# Nanobody substitutions at a T5 Orf172 domain interface

The target is a bacterial protein, the Bacteriophage T5 Orf172 DNA-binding domain-containing protein.

Target sequence: MSNIVYVLTNPSIPDIVKIGMTTDLTTRMRSLYNSSVPVPFECYFACTVEDMSFVERQLHDGFDDFRVNPKREFFRVDPERVVSILKMVIQLKKRVKILSIRMVK

Starting nanobody (VHH), numbered sequentially along the chain: EVQLQASGGGFVQPGGSLRLSCAASGSLSDIFVVGWFRQAPGKEREFVSAITWDDDPRSYYADSVKGRFTISRDNSKNTVYLQMNSLRAEDTATYYCAPIIGGDNDGEYDYWGQGTQVTVSS

A model of the two together, with the target as the first chain:
């Protein structure tokens, strides 16, 4: 199945992003919406990588100083900085197809 | 687990002011963003304001309340406040405080808890 790393934003708190992973982005976005958040999360960027657990861990470790709470996967960082790192990861592999950015369903 | 309890609602005339309180208890280390939400009869629940629970807190506001509402936090009392000024009839709603991203799960809310009623009427 797909190995997807994603960056989510929320219009209510626009300078905080979620960095996560999933094998099914559509189901994951629906689950986050159904947790009673009145303003749903939006997918800012998502891509397929070879090993999502590794990539996610490296992003979480690299942005750890910007983490809002040590028990959560939310970071006070410009989402474009996270995307730039993901694009570099994709480019270095050269074998990984770049996914289109998908809208939240 | 963390518990958030909203209070301080009441009846006020247009142009008046109220201050809502959201008291936090339990596992306070799990709190990172506390939000105020409101729901009027027949309407969807909507975002009002939020504040981060860190050493350099940031505040966020819905466009409809900017300049009239102020969110703040008192760490010594583990309480978030929503100061509501220049109240209008359209602010009438049940107000809730909740973690905006939820508990220990991947951004999910734990629960909405009980709200506090704010009624703005002549």
């Amino acid at each position: 199945m797909s190995n997807i790393v994603y960056v989510l934003t929320n219009p209510s708190i626009p300078d905080i992003v979620k960095i996560g992973m999933t094998t099914d982005l559509t189901t994951r976005m629906r689950s986050l919406y159904n947790s009673s958040v009145p303003v749903p999360f939006e997918c800012y960027f998502a891509c397929t990588v070879e090993d999502m657990s590794f990539v996610e861990r490296q992003l979480h470790d690299g942005f750890d100083d910007f983490r809002v709470n040590p028990k959560r996967e939310f970071f006070r960082v410009d989402p474009e900085r996270v995307v730039s790192i993901l694009k570099m990861v994709i480019q270095l592999k050269k074998r990984v197809k770049i996914l289109s950015i998908r809208m939240v369903k | 687990e963390v518990q958030l309890q909203a209070s301080g609602g009441g009846f006020v005339q247009p142009g008046g002011s109220l201050r809502l309180s959201c008291a936090a208890s339990g596992s306070l280390s799990d709190i990172f963003v506390v939000g105020w939400f409101r729901q009027a009869p027949g309407k969807e629940r909507e975002f009002v304001s939020a504040i981060t629970w860190d050493d350099d807190p940031r505040s966020y506001y819905a466009d409809s309340v900017k300049g009239r509402f102020t969110i703040s936090r008192d760490n010594s009392k583990n309480t978030v406040y929503l100061q509501m000024n220049s109240l209008r009839a359209e602010d009438t709603a049940t107000y809730y405080c909740a973690p905006i991203i939820g508990g220990d799960n991947d951004g999910e809310y734990d629960y909405w808890g009980q709200g506090t009623q704010v009624t703005v009427s002549s």

All structures and binding effects described here are computed, and none has been measured.

## CDR1 and CDR3

The first variant applies D30F to the starting design, which is the initial template (the best design so far). Binder D30 forms a salt bridge with target K71 and a backbone hydrogen bond to target R72. Predicted engagement with the target remains about steady, and the template is unchanged. F30 keeps the hydrogen bond and lies against R72, so new packing may offset the lost salt bridge.

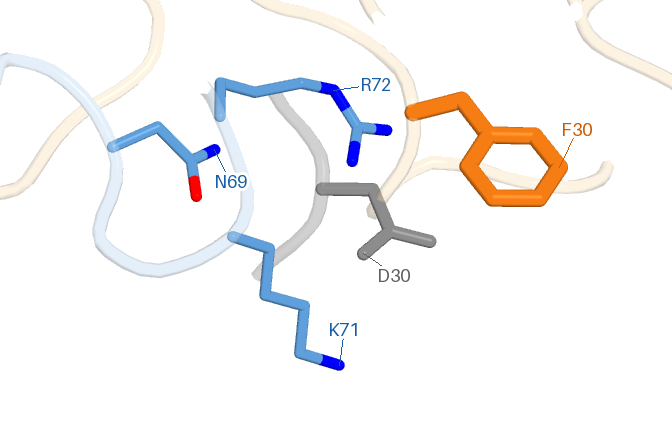
D30F beside target N69, K71 and R72, with the old side chain in gray, the new one in orange and target residues in blue. In every panel, a dashed line is a polar contact in that particular model; some don't hold up in repeat predictions, and the text doesn't count them.

I101V+Y109E alters CDR3, where I101 rests on target F41 and F74, and Y109 on target S35, S36 and V37. The pair is expected to leave affinity roughly intact and is not kept. V101 only grazes the target, and E109 makes no lasting contact. The original side chains may contribute little, although new packing of binder S29 on target K71 could mask a cost.

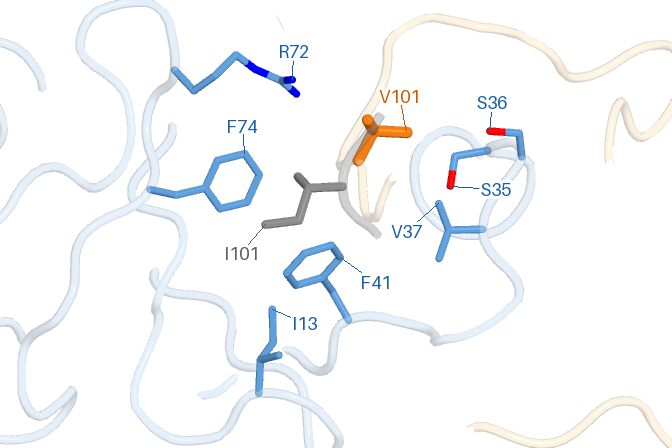
I101V with target I13, S35, S36, V37, F41, R72 and F74.

I101L changes only the branching of the side chain that meets target F41 and F74. It does not appreciably alter modelled affinity, so the template stands. L101 leaves both rings and just brushes target R72, again suggesting that packing from this position is dispensable.

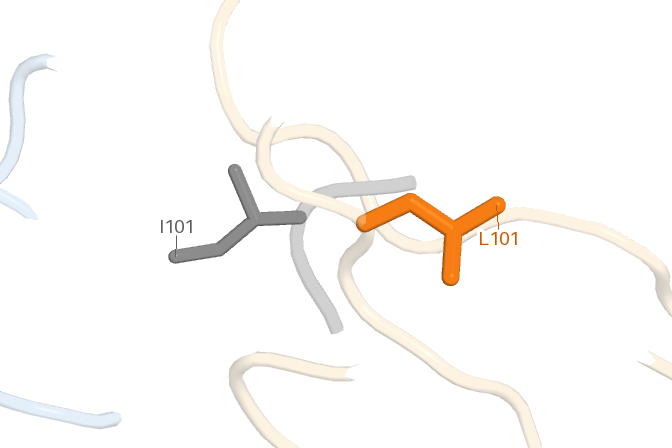
I101L, with the old binder laid onto the new pose and no target residue near enough to draw.

S29D+F32V changes CDR1, where S29 makes a backbone hydrogen bond to target N69 and F32 covers target V68, N69 and F74. In the prediction, this variant looks like a better binder, and it becomes the template. D29 retains the hydrogen bond and adds packing and a salt bridge with target K71, while V32 fits against target V68, R72 and F74. Binder D54 and I100 also gain packing on target V68 and F41, respectively. The charge pair, the smaller hydrophobic side chain or both could account for the gain.

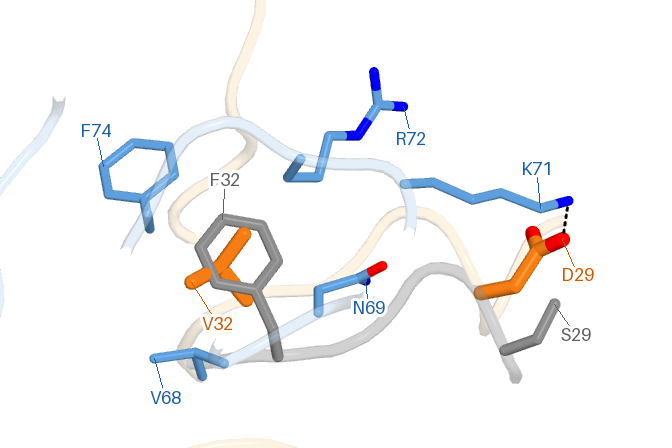
S29D+F32V with target V68, N69, K71, R72 and F74.

Y109F removes the hydroxyl from a residue that now makes a backbone hydrogen bond to target S36. The binder is predicted to be on par with the template, which keeps Y109. F109 loses that bond and only skims target V37, while binder I100 gains packing on target F74 and binder D106 on target R28. Position 109 does not appear to be an anchor.

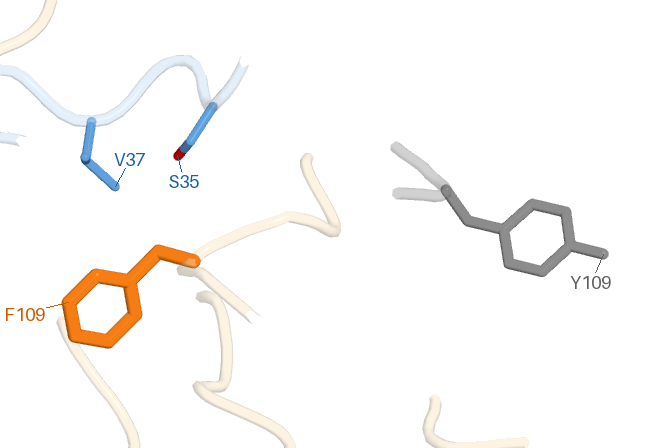
Y109F with target S35 and V37, the old binder laid onto the new pose.

D30E+G102E+N105Y+E108S spans both loops. In the template, D30 packs and forms a salt bridge with target R72. G102 lightly touches target R72 and F74, E108 grazes target S35 and S36, and N105 has no stable partner. The computed consequence for complex formation is little difference, and the set is not kept. E30 preserves the R72 contacts, while S108 has no steady contact. E102 packs against target K18 and L32 and forms salt bridges with target K18 and R28, and Y105 lies on target S36 and V37. These additions may only repay the cost of desolvating a charge and ordering a flexible loop.

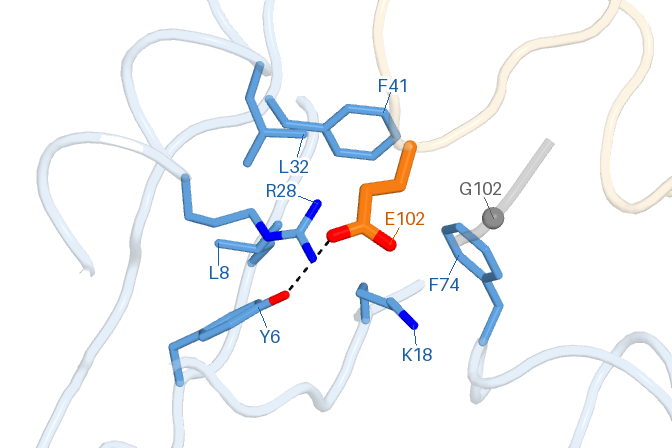
G102E with target Y6, L8, K18, R28, L32, F41 and F74, the old binder laid onto the new pose.

## CDR2 and its neighbouring loops

In D56Y+I100Y+D104E+D110L, the outgoing D56 and D110 sit at the fringe of target R76 and S36, respectively, and I100 rests on target F41. D104 holds target R28 through packing, a backbone hydrogen bond and a salt bridge, although it lies near the like charge of target E73. Predicted engagement fades sharply, and the template stays. No reliable bound arrangement emerges, so contacts cannot explain the loss. Crowding by the larger Y100 is one possibility, but no substitution is isolated.

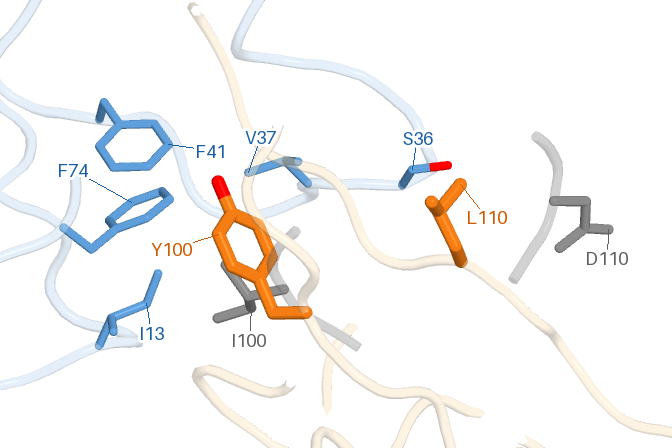
I100Y and D110L with target I13, S36, V37, F41 and F74.

V32F+I101F enlarges V32, which sits against target V68, R72 and F74, and I101, which now only brushes the last two. The pair is expected to lower affinity and is set aside. F32 contacts target I16, V68, N69 and F74, but F101 makes only glancing contacts. Binder D54 loses its packing on target V68, as does binder I100 on target F41, suggesting that the added bulk holds neighbouring residues off the surface.

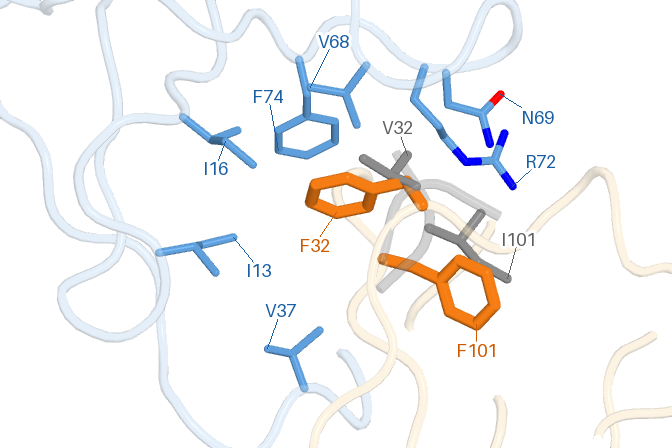
V32F+I101F with target I13, I16, V37, V68, N69, R72 and F74.

D30Q+V32M+R58M+G103K involves every CDR. D30 pairs with target R72, V32 occupies the patch around target V68 and F74, and G103 grazes target K18 and R28. R58 forms a salt bridge with target D15 and lies against target R76 despite their like charges. The change greatly decreases modelled affinity and is not carried forward. The variant cannot be placed on the target with confidence. Lost charge pairs and added bulk are plausible causes that cannot be separated here.

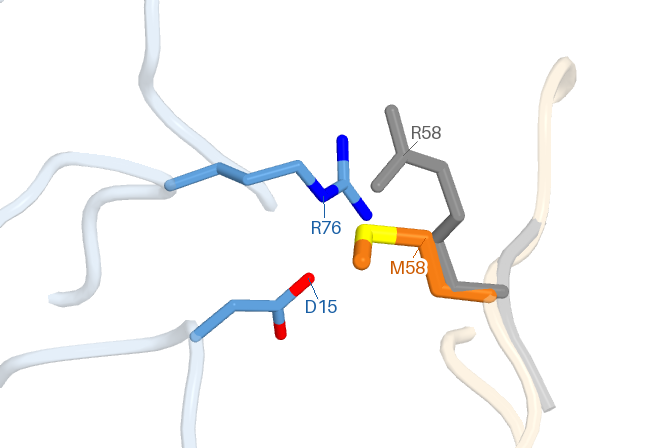
R58M with target D15 and R76, the variant laid onto the earlier design's pose.

D54G removes a CDR2 side chain that packs against target V68 and forms a salt bridge with target R76. As modelled, the variant looks like a better binder and becomes the template. G54 hardly reaches V68, but binder Y60 gains packing on target I16 and binder I100 on target F74, while binder D29 loses its packing on target K71. Removing the aspartate may let the hydrophobic surfaces settle together, or spare the cost of partly burying a charge.

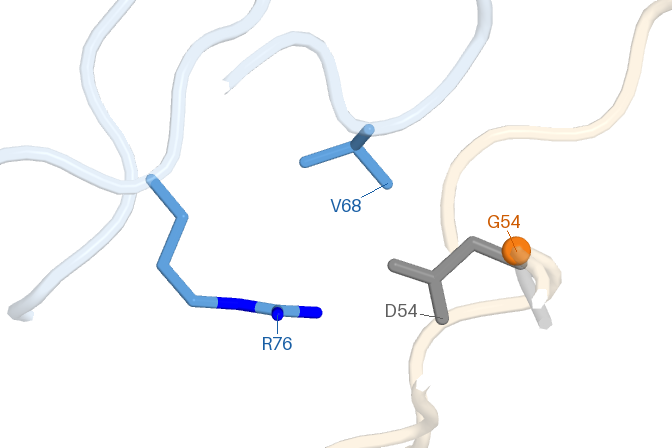
D54G with target V68 and R76.

D30K+R58K reverses the charge paired with target R72 and replaces the arginine that contacts target D15 and R76. Predicted binding is on par with the template, so neither lysine is kept. K30 packs against R72 and makes a backbone hydrogen bond to it, while K58 retains the D15 salt bridge. Packing on target F41 and F74 passes from binder I100 to I101. Position 30 apparently does not need a negative charge.

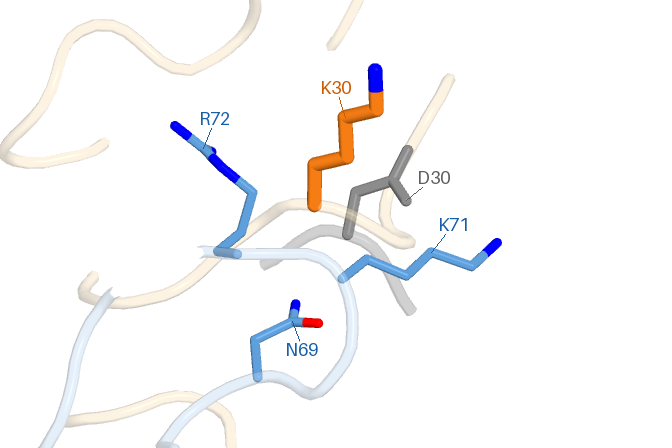
D30K with target N69, K71 and R72.

## The surface around target R72 and F74

V32F+E108D replaces the valine on target V68, R72 and F74 and shortens E108, which in this template packs against target L32 and hydrogen-bonds to the backbone of target F41. The computed result for complex formation is a large loss, and the template is retained. F32 touches V68 and F74 but not R72, and D108 finds no stable partner. Binder Y60 loses target I16, and binder I100 loses target F41 and F74. Phenylalanine at 32 again accompanies poorer packing nearby, although the shorter reach of D108 may also matter.

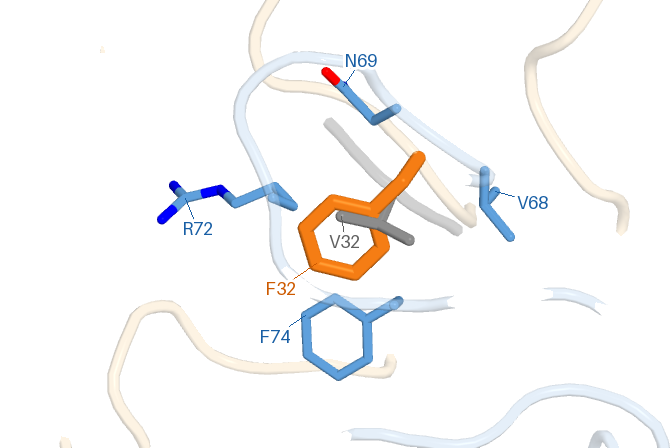
V32F with target V68, N69, R72 and F74.

D30F+I101G+G107T+D110N replaces the aspartate paired with target R72 and several loosely engaged CDR3 residues. I101 brushes R72, G107 skims target K18, F41 and F74, and D110 has no lasting contact. Predicted engagement intensifies, making this variant the template. F30 lies along target K71 and R72, both F30 and G101 make backbone hydrogen bonds to R72, and binder D29 regains packing on K71. T107 has no steady partner, and N110 just reaches target S36. Since D30F alone is about neutral in the starting design, the gain probably depends on other substitutions, perhaps with G101 letting the backbone approach R72.

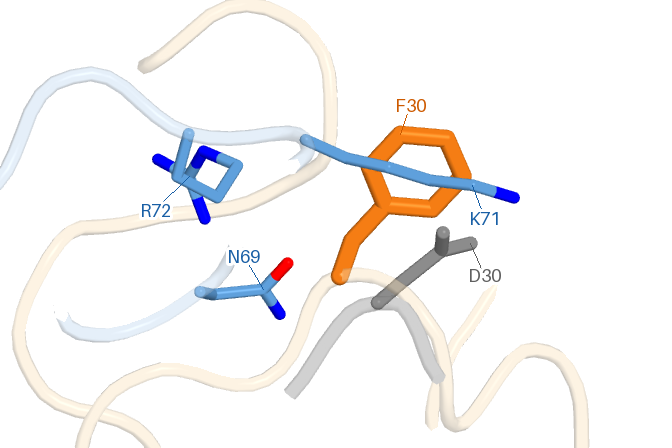
D30F with target N69, K71 and R72.

## CDR2 and CDR3

G54I+R58K adds bulk where G54 grazes target V68, and replaces the arginine that pairs with target D15 and rests on target R76. The pair is expected to leave affinity essentially intact and is not adopted. I54 packs against target N69, while K58 keeps the D15 salt bridge and gives up R76. Either positive side chain seems able to serve at 58, and position 54 appears to have room for more than glycine.

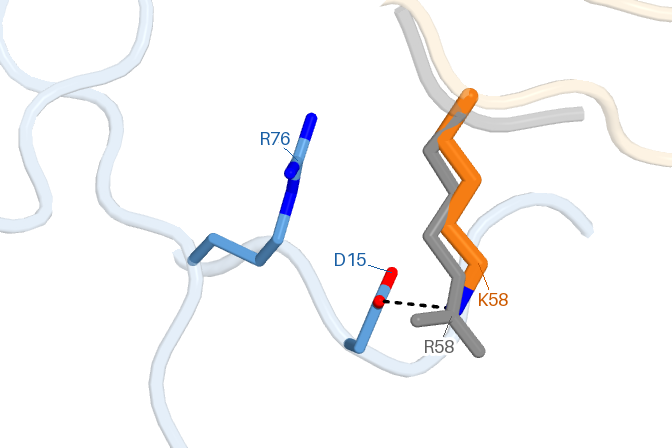
R58K with target D15 and R76.

G102P stiffens CDR3 at a glycine that now makes a backbone hydrogen bond to target R72. The change decreases predicted affinity, so glycine stays. P102 keeps the bond and adds packing on target L32, F41 and F74, so its own contacts do not explain the loss. Binder D104, however, comes near target E73. Proline may force a strained loop shape that brings these negative charges together.

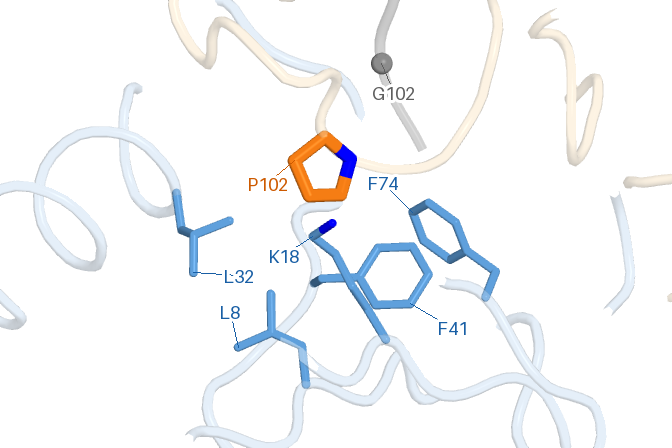
G102P with target L8, K18, L32, F41 and F74.

G54N+Y109R replaces the glycine at the edge of target V68 and a tyrosine that has no stable target contact in this template. The binder is predicted to be superior, and both substitutions are kept. N54 hydrogen-bonds to the V68 backbone, and binder D104 gains a salt bridge with target R28. A neutral amide may suit position 54 by bonding without burying a charge. R109 makes no steady contact, so any contribution from it is probably indirect.

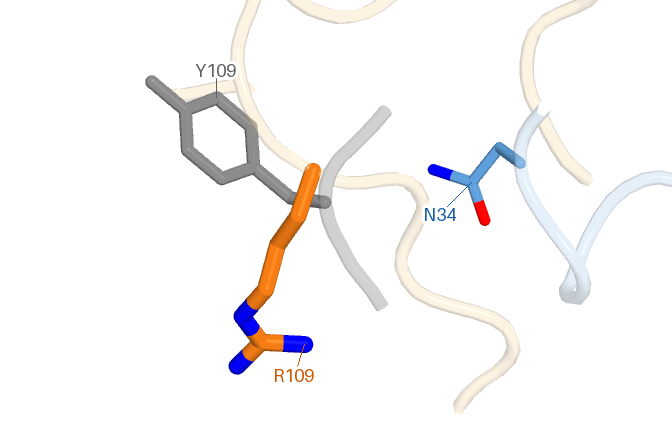
Y109R with target N34.

## The whole interface

The last variant is the best overall and is predicted to bind far better than the starting design, with moderate confidence in its modelled interface. Relative to the start, it carries S29D+D30F+F32V+D54N+I101G+G107T+Y109R+D110N.

Final sequence: EVQLQASGGGFVQPGGSLRLSCAASGSLDFIVVVGWFRQAPGKEREFVSAITWNDDPRSYYADSVKGRFTISRDNSKNTVYLQMNSLRAEDTATYYCAPIGGGDNDTERNYWGQGTQVTVSS

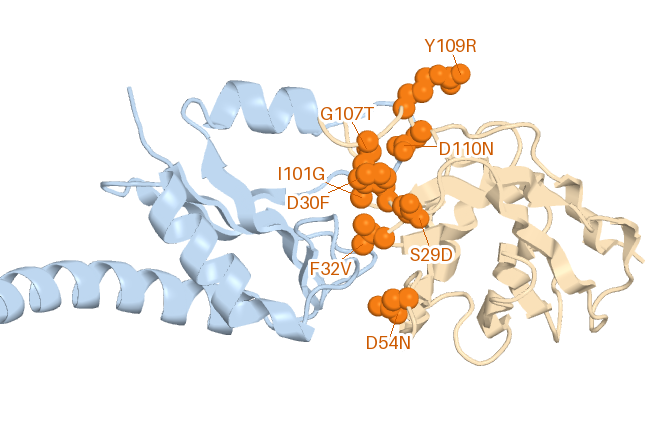
The final complex, with the target in pale blue, the binder in pale orange and side chains that differ from the start as orange spheres.

The predictions favor a CDR1 fitted closely to target V68, N69, K71, R72 and F74. That means an acidic residue at binder position 29 for K71, a compact hydrophobic one at 32, and backbone hydrogen bonds from positions 29 to 31. The preferences at 29 and 32 are inferred from combined substitutions. Position 30 tolerates varied side chains that can lie along target R72.

In CDR2, they favor a neutral residue at 54, such as glycine or asparagine, and a positive one at 58 for target D15, while binder D56 pairs with target R76. In CDR3, they favor glycine at 101 near target R72 and an unconstrained backbone at 102, with D104 reaching target R28. The unvaried framework also carries the interface: binder F37 and W112 rest on target P38, binder F47 on target S12, and binder Y60 on target I13 through I16.

The predictions disfavor proline at 102, as well as the tested combinations that enlarge position 32 or put an aromatic ring at 100 or 101. Extra contacts at one residue are a poor guide to predicted affinity, so a substitution is best judged together with its effect on the neighbouring loops.